# Swaps in an antibody Fv against Flavobacterium TonB

The target is the energy transducer TonB: MQKISVIKVESKPKNKLHGNDNKVYNLTLVKSLPKYPGGIEKFHVFLTKNYVVPKEVAEDEQPSGAVFATIIIEKDGAVSDIEILRDFGYGSGKELERVLRLCPNWIPATIDGEPVRCLYSIPYYVR

The starting Fv, with heavy chain (HC) and light chain (LC) each numbered sequentially: VH: EVQLVESGGGLVQPGGSLRLSCAASGFDIDDYDIHWVRQAPGKGLEWVARIFAGNDNTRYADSVKGRFTISADTSKNTAYLQMNSLRAEDTAVYYCAKEISVSVAEYSVVWGQGTLVTVSS VL: DIQMTQSPSSLSASVGDRVTITCRASQDLSFGDDSFLAWYQQKPGKAPKLLIYWNSNLQSGVPSRFSGSGSGTDFTLTISSLQPEDFATYYCQQILGDNWTFGQGTKVEIK

Structure prediction before any mutation:
């Protein structure tokens, strides 16, 4: 088994206000999506400005491909639980993990106005 | 508003040269991939080239390698396709496009209106 | 390069018909439960219009009669009940690689 499953026991918290449940919600279950500060365009720019192609493959041409990650956007907007699901070698996944750890706090997902933990998927194309 | 406007198409003889422009507004081109896609009359879509202006990383379709050069001038927020040694089969409408693809929650491509290149004697 | 083979090249259909268009990639396009696969609609004289991204996600404003399915290398665009405005050419596109690759297109015509 190579995947880490998130807990999806409840679709929606009832009368809990402090967020002491540990449930991680899928994007389809939340009322308000998590947002990078300034929106998707700013997130795109953040990734492209910070990502550095690892040096170990600098012999002929710069490697390129896609790296696939998931993160948890916490109730306070912090990025946690970064998981690289697929990369194309050369340390490409490790570098995306480094860049994701540099994220500022996001605006968290909400259900009924209350922040929840949310799983977020990132397909990143390396240039 | 995000917008791309192509220009520079026209009639040119085989063996000639032409430079297409893709003027961008509403975003900085050095942060995104800009693609050129062409469509010959009555035919399908054919990807031509891509540039990431931030590091000048380029890719080309085999059909145009050595003849076409994609470039960008970030001070003018404009990408270019320099087309040399043109052939009749290069006759097409040329589109430029911007891609946003960092989230499974959102994906988009912004297309220009296209500019026609006709290579004919 | 990733080759995209689209079938059929054209079809004739009537309003209300269910239409399916298939697309095969020369390599696996998977990303978790999603795929690096898009579908476009194009009408004469217009730029392509994105319908579906990540194989199964409808772009904003696209009617629910459009759906994408499949996985790995084999994908299908379905129009559940064809409408007059759906007579157009449809393209699949892989978006996994550095380059884009399109299928050759499927023209949907009035029977």
């Amino acid at each position: 088994m190579q995947k880490i499953s998130v807990i999806k026991v409840e679709s929606k918290p009832k009368n809990k206000l402090h967020g002491n449940d540990n449930k991680v919600y899928n994007l389809t279950l939340v009322k308000s999506l998590p947002k990078y500060p300034g929106g998707i365009e700013k997130f795109h720019v953040f990734l492209t400005k910070n990502y550095v192609v690892p040096k170990e493959v600098a012999e002929d041409e710069q490697p390129s491909g896609a790296v696939f990650a998931t993160i948890i956007i916490e109730k306070d907007g912090a990025v946690s639980d970064i998981e690289i699901l697929r990369d194309f070698g050369y340390g490409s996944g490790k570098e995306l993990e480094r860049v994701l750890r540099l994220c500022p706090n996001w605006i968290p997902a909400t259900i009924d106005g209350e922040p929840v933990r949310c799983l977020y998927s990132i397909p990143y194309y390396v240039r | 508003e995000v917008q791309l406007v192509e220009s520079g198409g026209g009639l040119v003889q085989p063996g000639g040269s032409l430079r297409l422009s893709c003027a961008a507004s509403g975003f900085d081109i050095d942060d995104y991939d800009i693609h050129w896609v062409r469509q010959a009359p009555g035919k399908g879509l054919e990807w031509v080239a891509r540039i990431f202006a931030g590091n000048d990383n380029t890719r080309y379709a085999d059909s145009v390698k050595g003849r076409f050069t994609i470039s960008a001038d970030t001070s003018k927020n404009t990408a270019y396709l320099q087309m040399n040694s043109l052939r009749a089969e290069d006759t097409a409408v040329y589109y430029c496009a911007k891609e946003i693809s960092v989230s499974v929650a959102e994906y988009s491509v912004v297309w220009g209106q296209g500019t026609l290149v006709t290579v004919s004697s | 390069d990733i080759q995209m083979t689209q079938s059929p090249s054209s079809l004739s259909a009537s309003v209300g018909d269910r239409v399916t268009i298939t697309c095969r990639a020369s390599q696996d396009l998977s990303f978790g439960d999603d795929s690096f696969l898009a579908w476009y609609q194009q009408k004469p004289g217009k730029a392509p219009k994105l319908l579906i991204y990540w194989n199964s996600n409808l772009q904003s404003g696209v009617p629910s009669r459009f759906s994408g399915s499949g996985s790995g290398t084999d994908f299908t665009l379905t129009i559940s009940s064809l409408q007059p405005e759906d007579f157009a050419t449809y393209y699949c596109q892989q978006i996994l690689g550095d380059n884009w690759t399109f299928g050759q297109g499927t023209k949907v015509e009035i029977k």

All structures and binding changes here are computational predictions, not experimental observations.

## HC Y32L + LC S30E

This variant is predicted to weaken binding sharply against the starting design, our first reference. HC Y32, in CDR-H1, hydrogen-bonds to TonB E41 and rests against H44 on the same helix, while LC S30 only grazes TonB R86. Leucine offers neither ring nor hydroxyl, which may matter, but the variant has no reliable pose and either swap could be responsible.

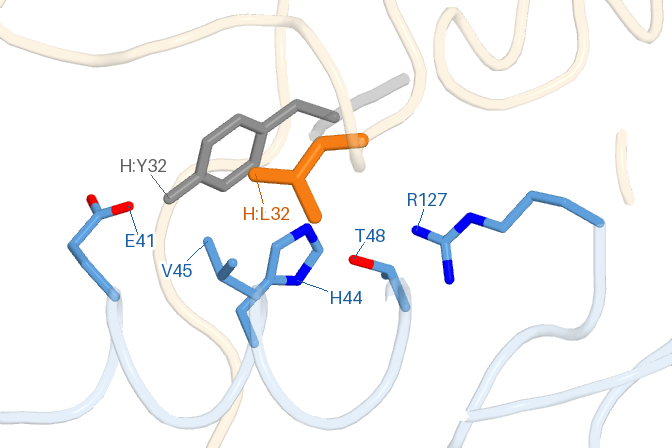
HC Y32L laid onto the reference pose near TonB E41, H44 and V45, with the old side chain gray, the new one orange and target residues blue. Throughout, dashed lines are the polar contacts of just the one model drawn; some don't hold up in repeat predictions, and the text doesn't count them.

## HC Y32F + LC D34Y

Together these swaps are predicted to strengthen binding. HC F32 gives up the hydrogen bond but lies against TonB E41, H44 and V45, suggesting the hydroxyl is dispensable. In CDR-L1, LC D34 has no lasting contact, whereas tyrosine reaches TonB F68 and S121, as LC F36 loses touch with F68. Either new ring could supply the gain, and the pair becomes the reference.

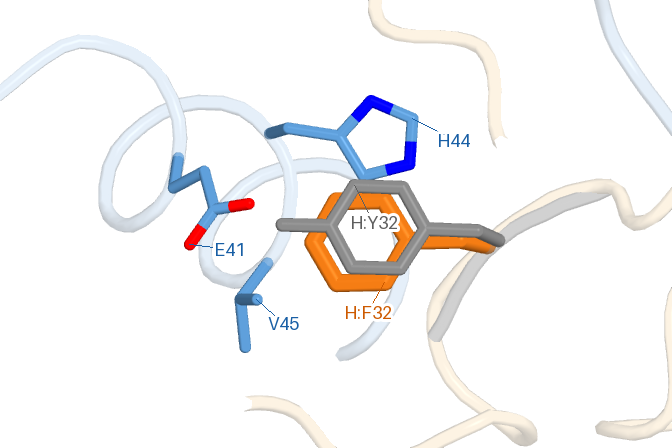
HC Y32F beside TonB E41, H44 and V45.

## HC I100D + LC D98Y

Binding is predicted to weaken greatly. In the reference, HC I100 of CDR-H3 sits against TonB E41 and H44, and LC D98 of CDR-L3 hydrogen-bonds to TonB S64 and forms a salt bridge with R127. No dependable pose emerges, but the chemistry suggests two problems: one swap puts an acid beside E41, and the other removes an acid from R127.

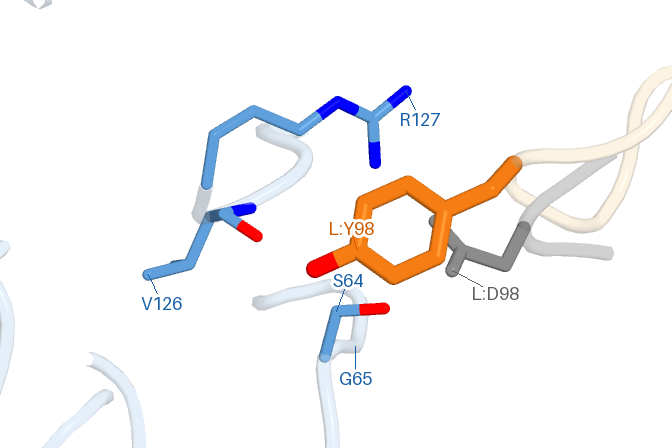
LC D98Y laid onto the reference pose near TonB S64 and R127.

## HC D33T + HC S101V + HC S103K

This trio is also predicted to weaken binding substantially. HC D33 forms another salt bridge to TonB R127, HC S103 nestles against TonB Y120 with a hydrogen bond, and HC S101 makes only glancing contact. Threonine cannot keep the salt bridge, and lysine may be too long for serine's place. With the pose uncertain, these remain inferences.

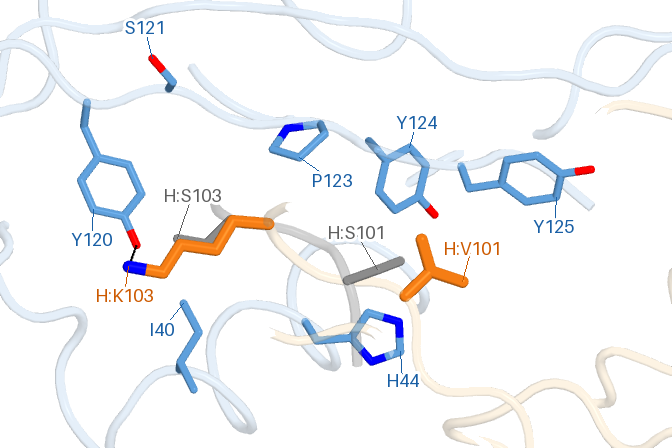
HC S103K and HC S101V with TonB residues including H44, Y120 and P123.

## HC S101W + LC F31Y + LC Y34V

The variant is predicted to weaken binding. HC W101 spreads over TonB P123, Y124, Y125 and R127, far more surface than serine covers. However, LC Y31 keeps only TonB R86 and loses F68, LC V34 keeps F68 but loses S121, and HC N57 leaves R127. The added bulk apparently fails to repay those losses, and could be causing some of them.

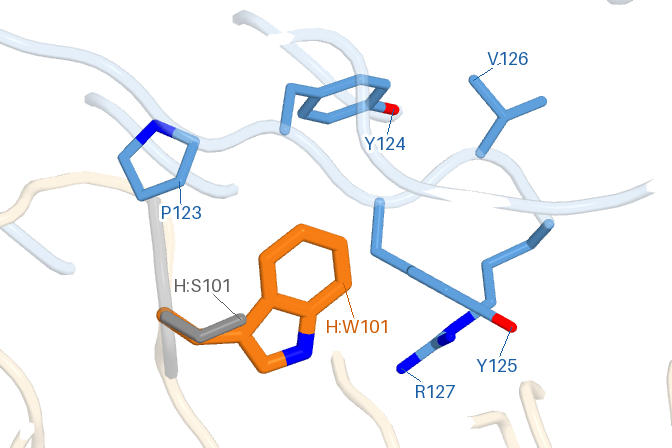
HC S101W alongside TonB P123, Y124, Y125 and R127.

## HC F52I + HC V102M

Here binding is predicted to weaken severely. HC F52, in CDR-H2, lies against TonB T48 and R127. HC V102 fits among TonB I40, F43, H44, L47 and Y124, where helix meets strand. Both swaps stay hydrophobic but change shape, so a close fit may matter at one or both sites. There is no trustworthy pose to tell us which.

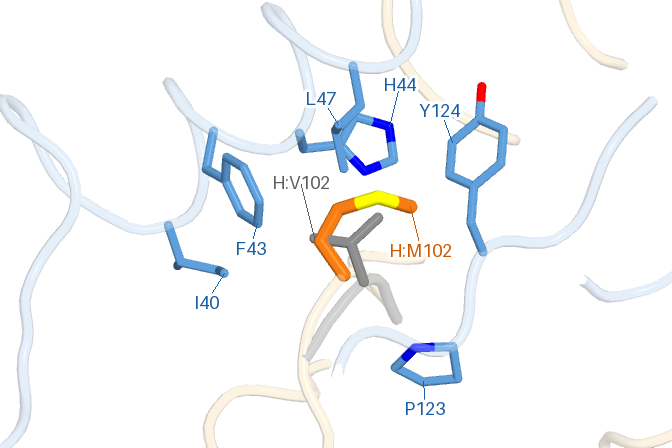
HC V102M among TonB I40, F43, H44, L47 and Y124.

## HC S103H + HC V104I + LC F31Y

These swaps are predicted to weaken binding by a wide margin. HC H103 keeps the hydrogen bond to TonB Y120 and adds I40, while LC Y31 retains TonB F68 and R86. The clearest change is at HC 104: valine touches TonB F68, S121 and P123 and pairs backbone to backbone with S121, but isoleucine keeps only the packing against S121. HC A105 also leaves TonB Y120, and LC D98 loses its bond to S64. Disturbed pairing with the strand is a plausible cause, though no swap is tested alone.

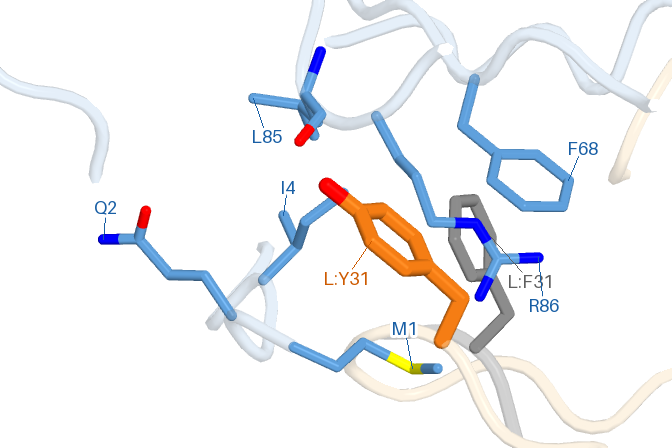
LC F31Y near TonB F68, L85 and R86.

## HC I100V

This swap is predicted to leave binding about unchanged. Valine keeps TonB E41 and trades H44 for I40, so the site seems to accept either branched hydrophobic residue. The reference retains isoleucine.

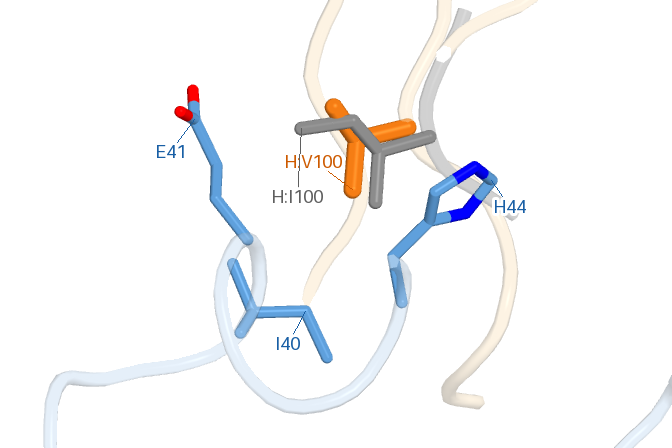
HC I100V beside TonB I40, E41 and H44.

## HC F32D

On its own, this swap is predicted to weaken binding drastically. It removes the ring covering TonB E41, H44 and V45 and introduces a negative charge near E41. The model finds no convincing pose, but a preference for an aromatic ring would fit all four residues seen at HC 32.

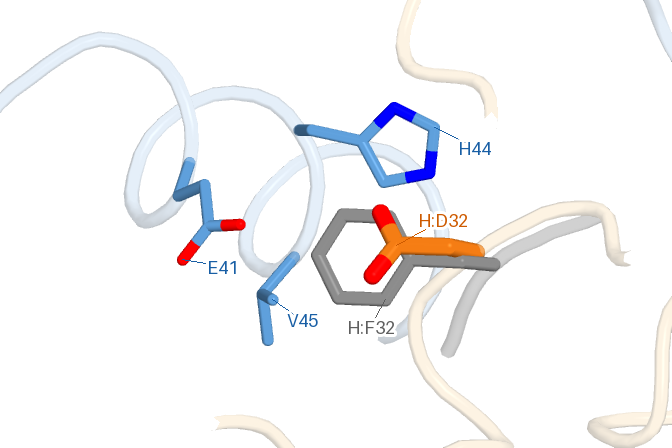
HC F32D laid onto the reference pose by TonB E41, H44 and V45.

## HC S101T + HC A105V + LC F36Y

The combination is predicted to strengthen binding and becomes the reference. HC T101 reaches TonB Y125, and HC V105 adds TonB L27 to alanine's contact with Y120. LC Y36 shifts from TonB P123 to R86 and Y125, hydrogen-bonding to R86 as phenylalanine's side chain cannot. Nearby, LC Y34 gains a hydrogen bond to TonB S121 and LC W54 meets F68. These small additions seem to fill out the interface, though their separate contributions are unknown.

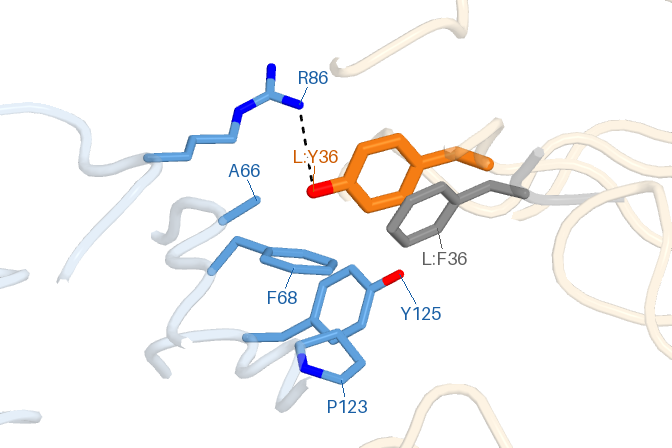
LC F36Y with TonB F68, R86, P123 and Y125.

## HC N57Y

Predicted binding stays about level. Like asparagine, this CDR-H2 tyrosine touches TonB R127, and it adds hydrogen bonds to S64 and Y125. Elsewhere, HC V102 gains TonB Y124 and LC D98 bonds to Y125, but HC T101 and LC Y36 lose Y125, and HC R50 loses R127. Gains and losses seem to cancel, and the swap is not kept.

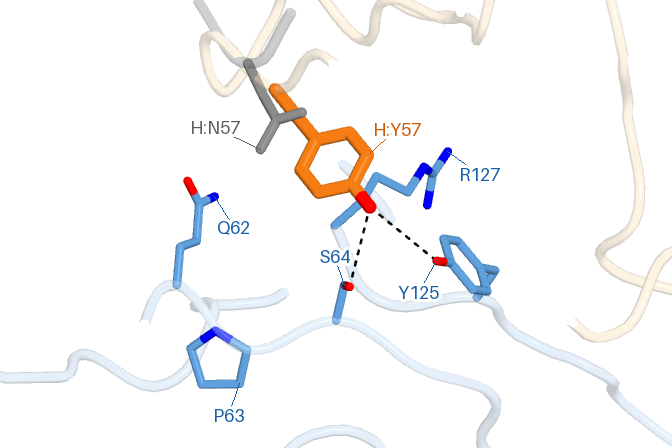
HC N57Y near TonB S64, Y125 and R127.

## HC R59N + HC V102L + HC S103G

This set is predicted to weaken binding heavily, and no clear pose results. In the reference, HC R59 hydrogen-bonds to the backbone of TonB Q62, which asparagine may be too short to reach. Leucine may crowd HC V102's place against the helix, and glycine removes the hydroxyl facing TonB Y120. Both variants that enlarge HC 102 fare poorly, although both carry other swaps.

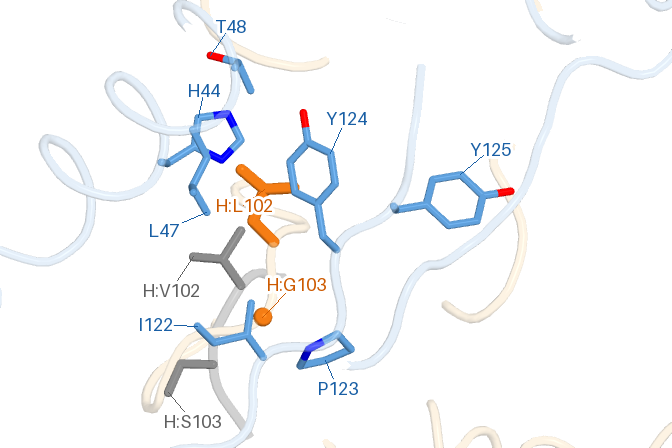
HC V102L and HC S103G with TonB H44, L47, P123 and Y124.

## HC R50E

The charge reversal is predicted to weaken binding greatly. HC R50, in CDR-H2, lies against TonB R127 despite their like charges, yet glutamate makes no stable target contact at all. HC D33 gains packing against R127, but HC N57 loses it, the LC D98 salt bridge breaks, and LC W54 leaves TonB F68. Perhaps arginine helps organize a site that already holds two acids, and a third upsets it.

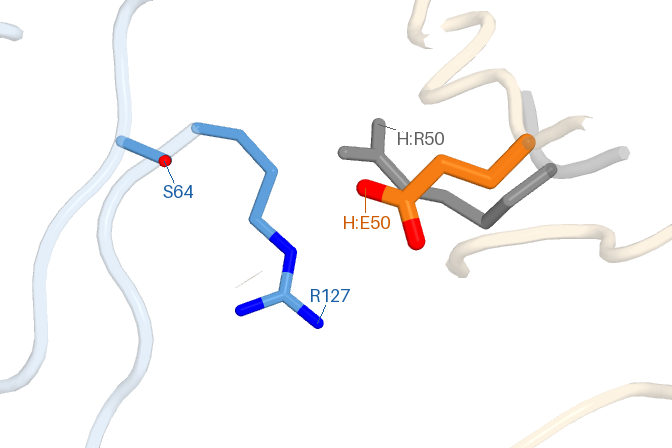
HC R50E near TonB S64 and R127.

## HC V105E

This single swap is predicted to strengthen binding and is kept. Glutamate preserves valine's contacts with TonB L27 and Y120 and extends to S121, hydrogen-bonding to both its backbone and its side chain. Those bonds probably outweigh the contacts lost between HC V102 and TonB I40 and between LC Y36 and TonB Y125.

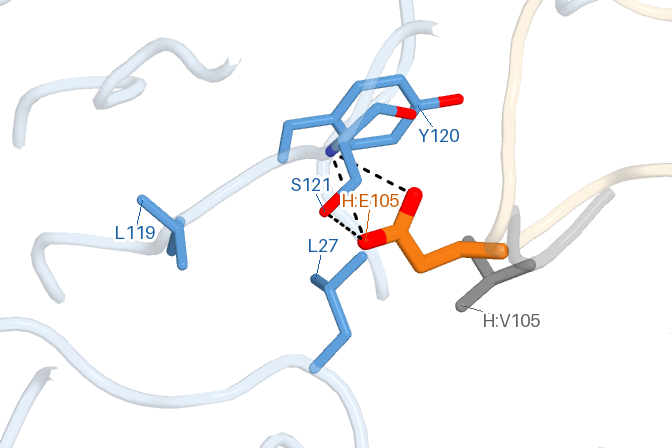
HC V105E beside TonB L27, Y120 and S121.

## What TonB wants from a binder

The best design carries HC Y32F + HC S101T + HC A105E + LC D34Y + LC F36Y and is predicted to bind much more strongly than the start: VH: EVQLVESGGGLVQPGGSLRLSCAASGFDIDDFDIHWVRQAPGKGLEWVARIFAGNDNTRYADSVKGRFTISADTSKNTAYLQMNSLRAEDTAVYYCAKEITVSVEEYSVVWGQGTLVTVSS VL: DIQMTQSPSSLSASVGDRVTITCRASQDLSFGDYSYLAWYQQKPGKAPKLLIYWNSNLQSGVPSRFSGSGSGTDFTLTISSLQPEDFATYYCQQILGDNWTFGQGTKVEIK

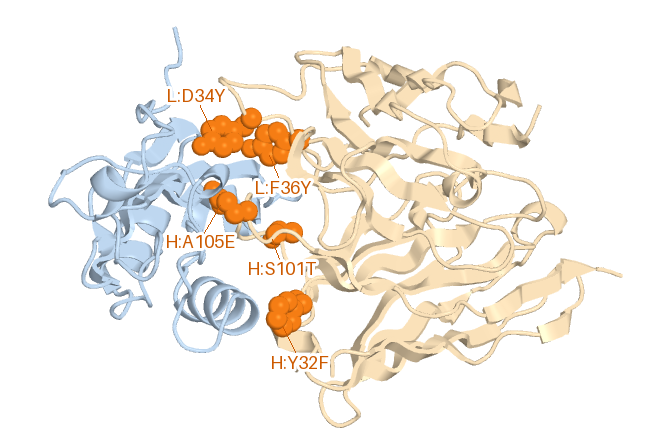
The final complex, with TonB pale blue, the Fv pale orange and side chains that differ from the start as orange spheres.

Along the TonB helix from I40 to K49, the predictions favor an aromatic ring at HC 32, isoleucine or valine at HC 100, and the compact HC V102. HC K98 and HC D31 supply salt bridges to TonB E41 and K49.

Along the TonB strand from Y120 to Y125, they favor small residues at HC 101 and 103, HC V104 with its backbone pairing, and glutamate at HC 105 to bond with S121. Rings at LC 31, 34, 36 and 54 cover the face around TonB F68, R86 and P123, with the two tyrosines adding hydrogen bonds.

Around TonB R127, they favor keeping the acids HC D33 and LC D98 together with HC R50 and HC F52.

The clearest things to avoid are aspartate at HC 32 and glutamate at HC 50, each tested alone. Larger side chains at HC 102 to 104 also look unfavorable, though that evidence comes only from combined swaps.